Target, L-ectoine synthase from Gammaproteobacteria: MTLLLLSAAISAAPINLEQMVAPSDLDNIKVVPLTSNQDASQFLIYVKKSVPLHIHKEHSEMVYIVDGEGQMQLGDKTFTIKKGDFVKIDENTPHGVKVTSSQPLKVLSTQTPEYFGKDKHRVDNHE

Starting nanobody: EVQLVESGGGLVQAGGSLRLSCAASGSTISDNSVGWYRQAPGKQRVVVASIIGGVLIKYSNSVKGRFTISRDNAKNTVYLQMNSLKPEDTAVYYCWLQTLEVLDYWGQGTQVTVSS

The site combined target strand residues, including Lys30, Pro33 and Phe43, with loops, chiefly Glu114 to Arg122. The nanobody's CDR2 covered the hydrophobic part, while CDR3 lay along the target's Lys118, Lys120 and Arg122. All mutations were in the nanobody, numbered sequentially rather than by an antibody scheme. Every structure and effect on binding described here was computed, not measured.

## Design 1: positions 52 and 56

Threonine in place of Ile52, with arginine in place of Leu56, was predicted to be strongly deleterious. Both original CDR2 residues had packed against the target's Phe43, with Ile52 also covering Tyr115 through Gly117. No reliable pose emerged, perhaps because polar groups suited this hydrophobic patch poorly.

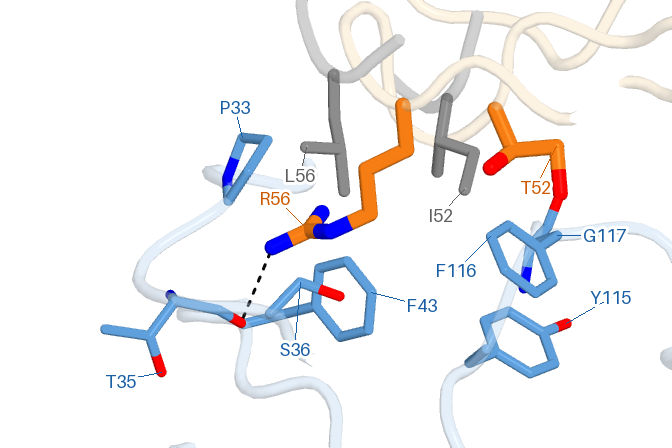
Threonine in place of Ile52 and arginine in place of Leu56 near target Pro33 and Phe43, with old side chains gray, new ones orange and the target blue. Only one of the repeated predictions is pictured each time, with dashes for its possible hydrogen bonds; the description keeps to bonds found in a majority of the models.

## Design 2: positions 52 and 56

Arginine in place of Ile52 and tryptophan in place of Leu56 also had a strongly deleterious predicted effect. The complex could not be modelled confidently. Larger side chains may have crowded the target's Pro33 and Phe43, where the originals had nestled.

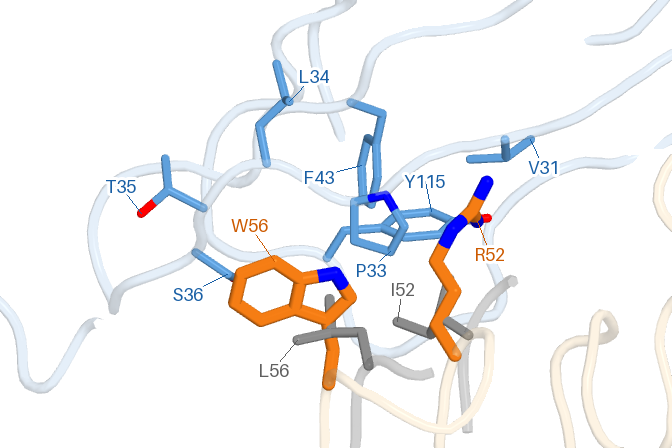
Arginine in place of Ile52 and tryptophan in place of Leu56, beside target Pro33, Phe43 and Tyr115.

## Design 3: positions 52 and 102

Leucine in place of Ile52, with asparagine in place of Val102, was predicted to be very deleterious. The first mutation shifted a branch point; the second made polar a CDR3 residue resting on the target's Lys120 and Arg122. Without a trustworthy pose, neither could be singled out.

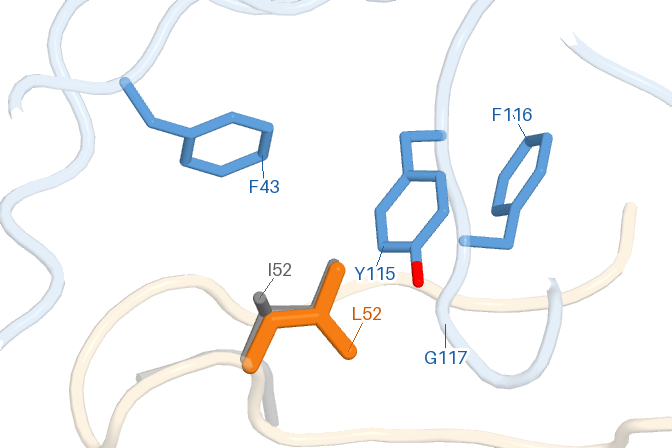
Leucine in place of Ile52, among target Phe43, Tyr115 and Phe116.

## Design 4: positions 96 and 103

Phenylalanine in place of Trp96 and isoleucine in place of Leu103 were predicted to be strongly beneficial, and became part of the baseline. The smaller ring stayed on the target's Lys118 but left Gly117, while Ile103 only grazed Arg122. The gain may have been indirect: the nanobody's Ser33 now hydrogen-bonded to the Gly117 backbone, and its Gln98 packed against Lys118.

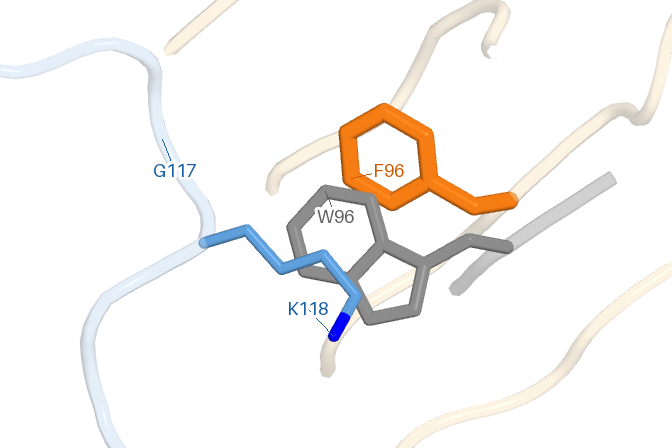
Phenylalanine in place of Trp96, beside target Gly117 and Lys118.

## Design 5: positions 53 and 103

The prediction for glutamine in place of Gly53, with tyrosine in place of Ile103, was strongly deleterious. Gly53 had lightly brushed the target's Val31 and Pro33, as Ile103 had Arg122. The pose became uncertain, suggesting that light contact need not mean spare room.

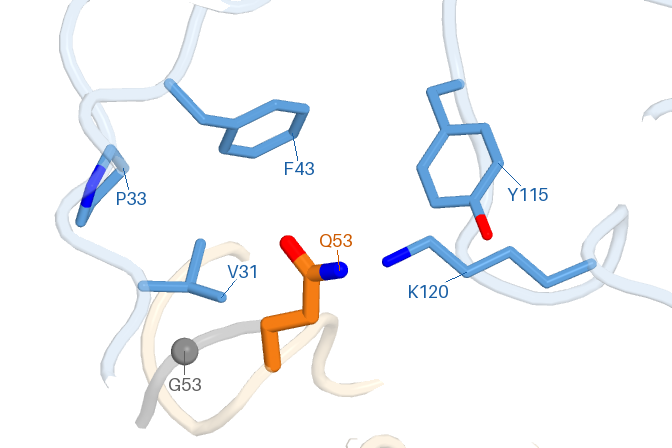
Glutamine in place of Gly53, near target Val31, Pro33 and Phe43.

## Design 6: positions 52 and 59

Leucine in place of Ile52, now with phenylalanine in place of Tyr59, was predicted to be highly deleterious. Leu52 kept isoleucine's partners, and position 59 still just skimmed the target's Phe116. The nanobody's Leu56 left target Ser36, but the contacts did not explain so large a drop.

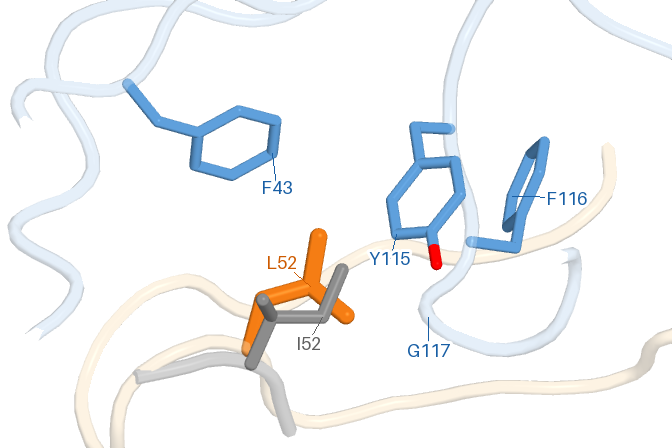
Leucine in place of Ile52, with target Phe43 and Tyr115 through Gly117.

## Design 7: positions 50 and 96

Arginine in place of Ser50 and tyrosine in place of Phe96 were strongly deleterious in the prediction. Ser50 had hydrogen-bonded to the target's Phe116 backbone, and Phe96 had lain against Lys118. No dependable pose remained; arginine was plausibly too long for serine's niche.

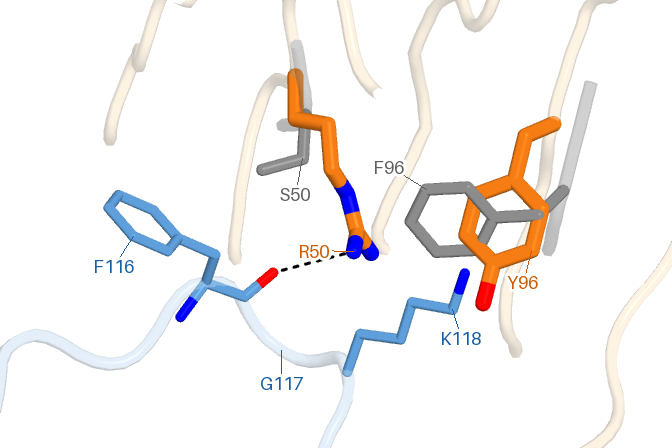
Arginine in place of Ser50 and tyrosine in place of Phe96, by target Phe116 through Lys118.

## Design 8: positions 98 and 101

With arginine in place of Gln98 and aspartate in place of Glu101, the predicted effect was very deleterious. Gln98 had hydrogen-bonded to the backbone of target Lys118 and Lys120, and Glu101 to target Asn28. The new pose was unreliable. Arginine may have repelled the lysines, or the shorter acid may have fallen short of Asn28.

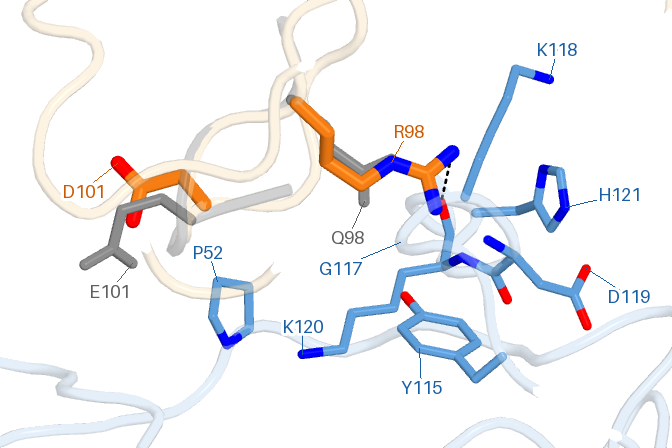
Arginine in place of Gln98 and aspartate in place of Glu101, near target Pro52, Lys118 and Lys120.

## Design 9: positions 33 and 98

Threonine in place of Ser33, with lysine in place of Gln98, was predicted to be strongly deleterious. In CDR1, Thr33 still touched the target's Gly117 but lost serine's hydrogen bond. Lys98 kept glutamine's backbone bonds yet brought positive charge close to target Lys118, a likely cost.

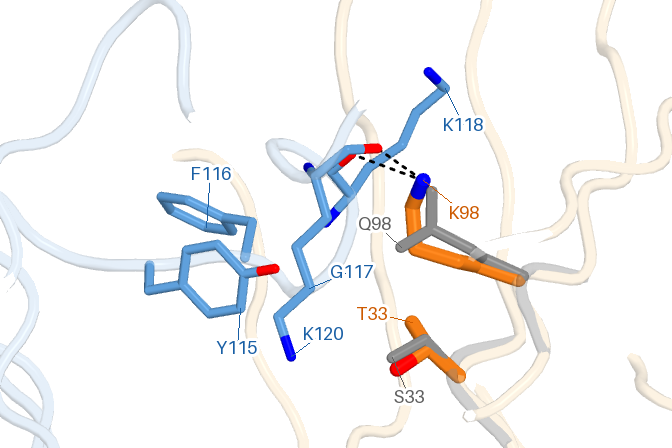
Lysine in place of Gln98 and threonine in place of Ser33, near target Gly117, Lys118 and Lys120.

## Design 10: positions 31 and 56

A strongly deleterious effect was predicted for glutamine in place of Asp31 and lysine in place of Leu56. The pair removed the charge that had paired with target Lys30 and introduced one where leucine had covered target Pro33 and Phe43. Either could explain why no convincing pose was found.

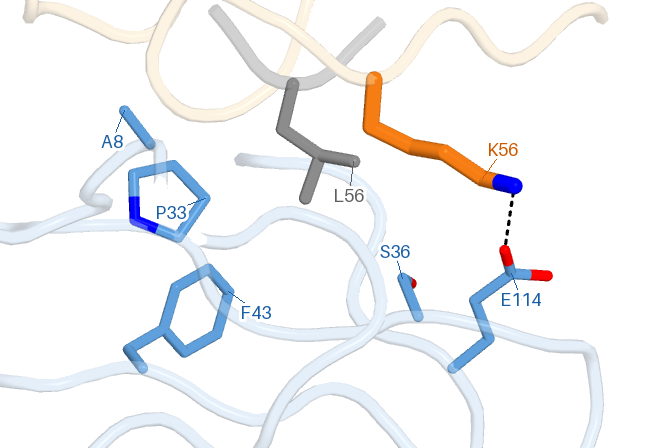
Lysine in place of Leu56, near target Pro33, Ser36 and Phe43.

## Design 11: positions 96 and 98

Tryptophan in place of Phe96, with leucine in place of Gln98, was predicted to be beneficial, giving a new baseline. The restored tryptophan regained the target's Gly117, while the nanobody's Ser33 lost its bond there. Leu98 exchanged glutamine's hydrogen bonds for packing on target Lys118 and Lys120, whose long hydrocarbon stems can suit a nonpolar neighbour.

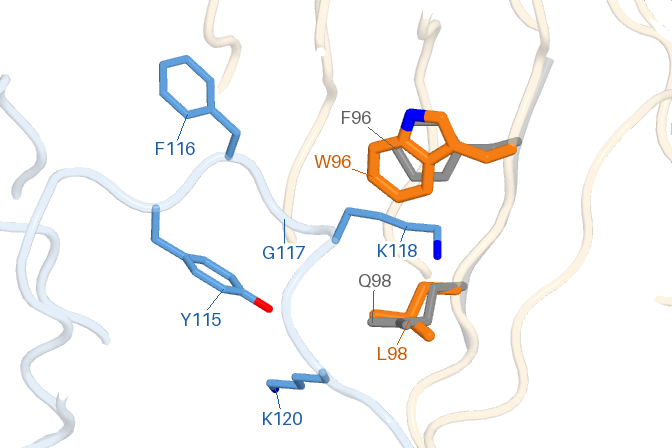
Leucine in place of Gln98 and tryptophan in place of Phe96, beside target Gly117, Lys118 and Lys120.

## Design 12: positions 33 and 103

Asparagine in place of Ser33 and aspartate in place of Ile103 had a beneficial predicted effect and were carried forward. The longer Asn33 hydrogen-bonded to the backbone of target Gly117, which serine now scarcely reached. Asp103 turned simple packing on target Arg122 into a salt bridge. Either or both may have helped.

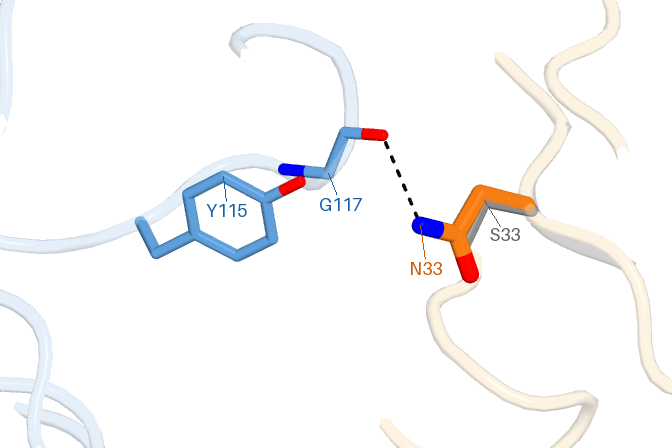
Asparagine in place of Ser33, near target Tyr115 and Gly117.

## Design 13: positions 98 and 100

Tryptophan in place of Leu98, with tyrosine in place of Leu100, was predicted to be very deleterious. Tyr100 reached target Val31 as well as Ile29, but Trp98 lost target Lys118. The nanobody's Glu101 also lost its hydrogen bonds to target Asn28 and Arg122, suggesting that the rings displaced CDR3.

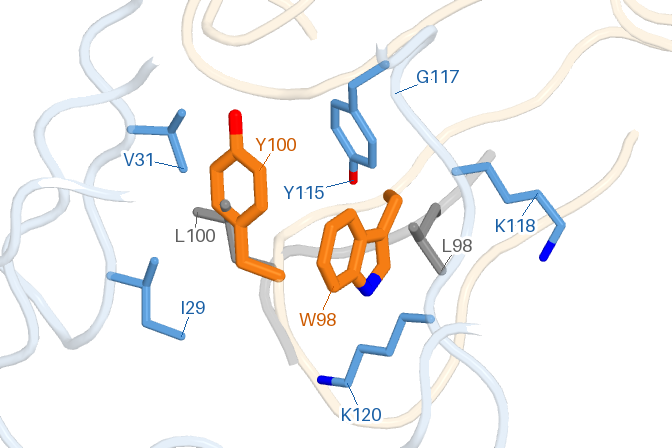
Tryptophan in place of Leu98 and tyrosine in place of Leu100, near target Ile29, Val31 and Lys120.

## Design 14: positions 101 and 102

Phenylalanine in place of Glu101 and glutamate in place of Val102 were predicted to be strongly deleterious. Phenylalanine could not supply glutamate's bond to target Asn28, and a charge replaced valine's compact fit against target Lys120 through Arg122. With the pose uncertain, the cause stayed unresolved.

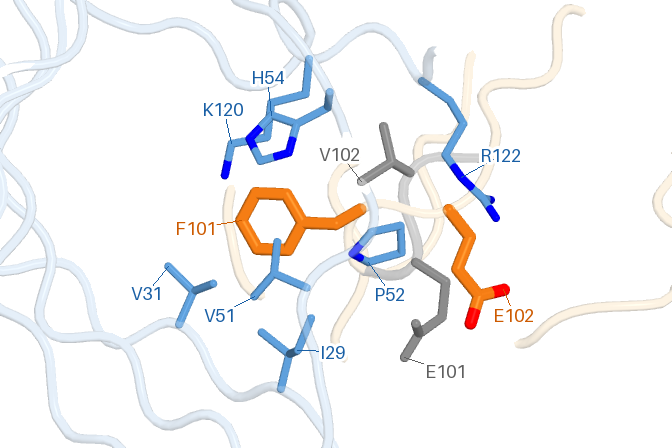
Glutamate in place of Val102 and phenylalanine in place of Glu101, near target Pro52, Lys120 and Arg122.

## Design 15: positions 98 and 103

For glutamine in place of Leu98 and arginine in place of Asp103, the prediction was highly deleterious. Gln98 bonded to the target's Lys120 backbone but gave up leucine's packing. Arg103 replaced the salt bridge to target Arg122 with a close, probably repulsive, like charge.

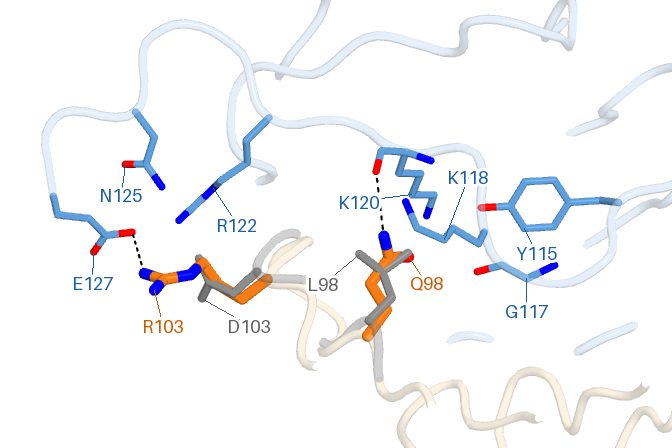
Glutamine in place of Leu98 and arginine in place of Asp103, near target Lys118, Lys120 and Arg122.

## What the predictions favored

Design 12 was the best overall, differing from the start by Asn33, Leu98 and Asp103. Its interface was modelled confidently, and its predicted binding was much improved.

Final nanobody: EVQLVESGGGLVQAGGSLRLSCAASGSTISDNNVGWYRQAPGKQRVVVASIIGGVLIKYSNSVKGRFTISRDNAKNTVYLQMNSLKPEDTAVYYCWLLTLEVDDYWGQGTQVTVSS

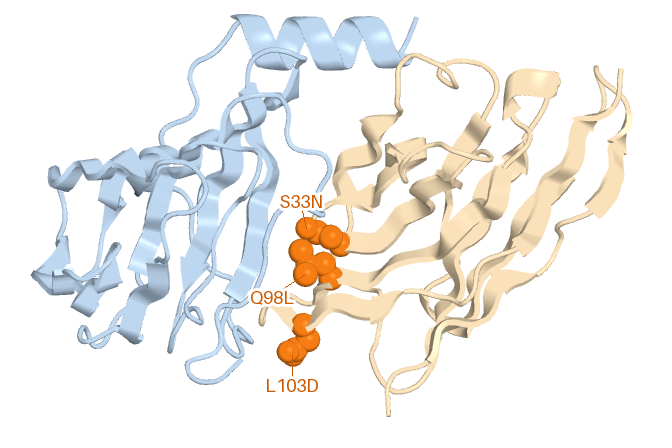
The final complex, with the target pale blue, the nanobody pale orange and side chains differing from the start as orange spheres.

Because mutations came in pairs, preferences at single positions remained inferences. The predictions favored aliphatic Ile52 and Leu56 over the target's Phe43 patch, with small residues at nanobody positions 50 and 53. Along the target's basic loop, they favored an aromatic ring at 96, compact hydrophobic residues at 98 and 102, and an Asn33 hydrogen bond to the Gly117 backbone.

In the favored design, Asp31, Asp103 and Asp104 paired with target Lys30, Arg122 and Lys118, respectively, while Lys58 met target Glu114 and Glu101 bonded to target Asn28. The predictions argued against positive charge at nanobody positions 98 and 103, polar or bulky replacements at 52 and 56, and large rings across 98 to 101.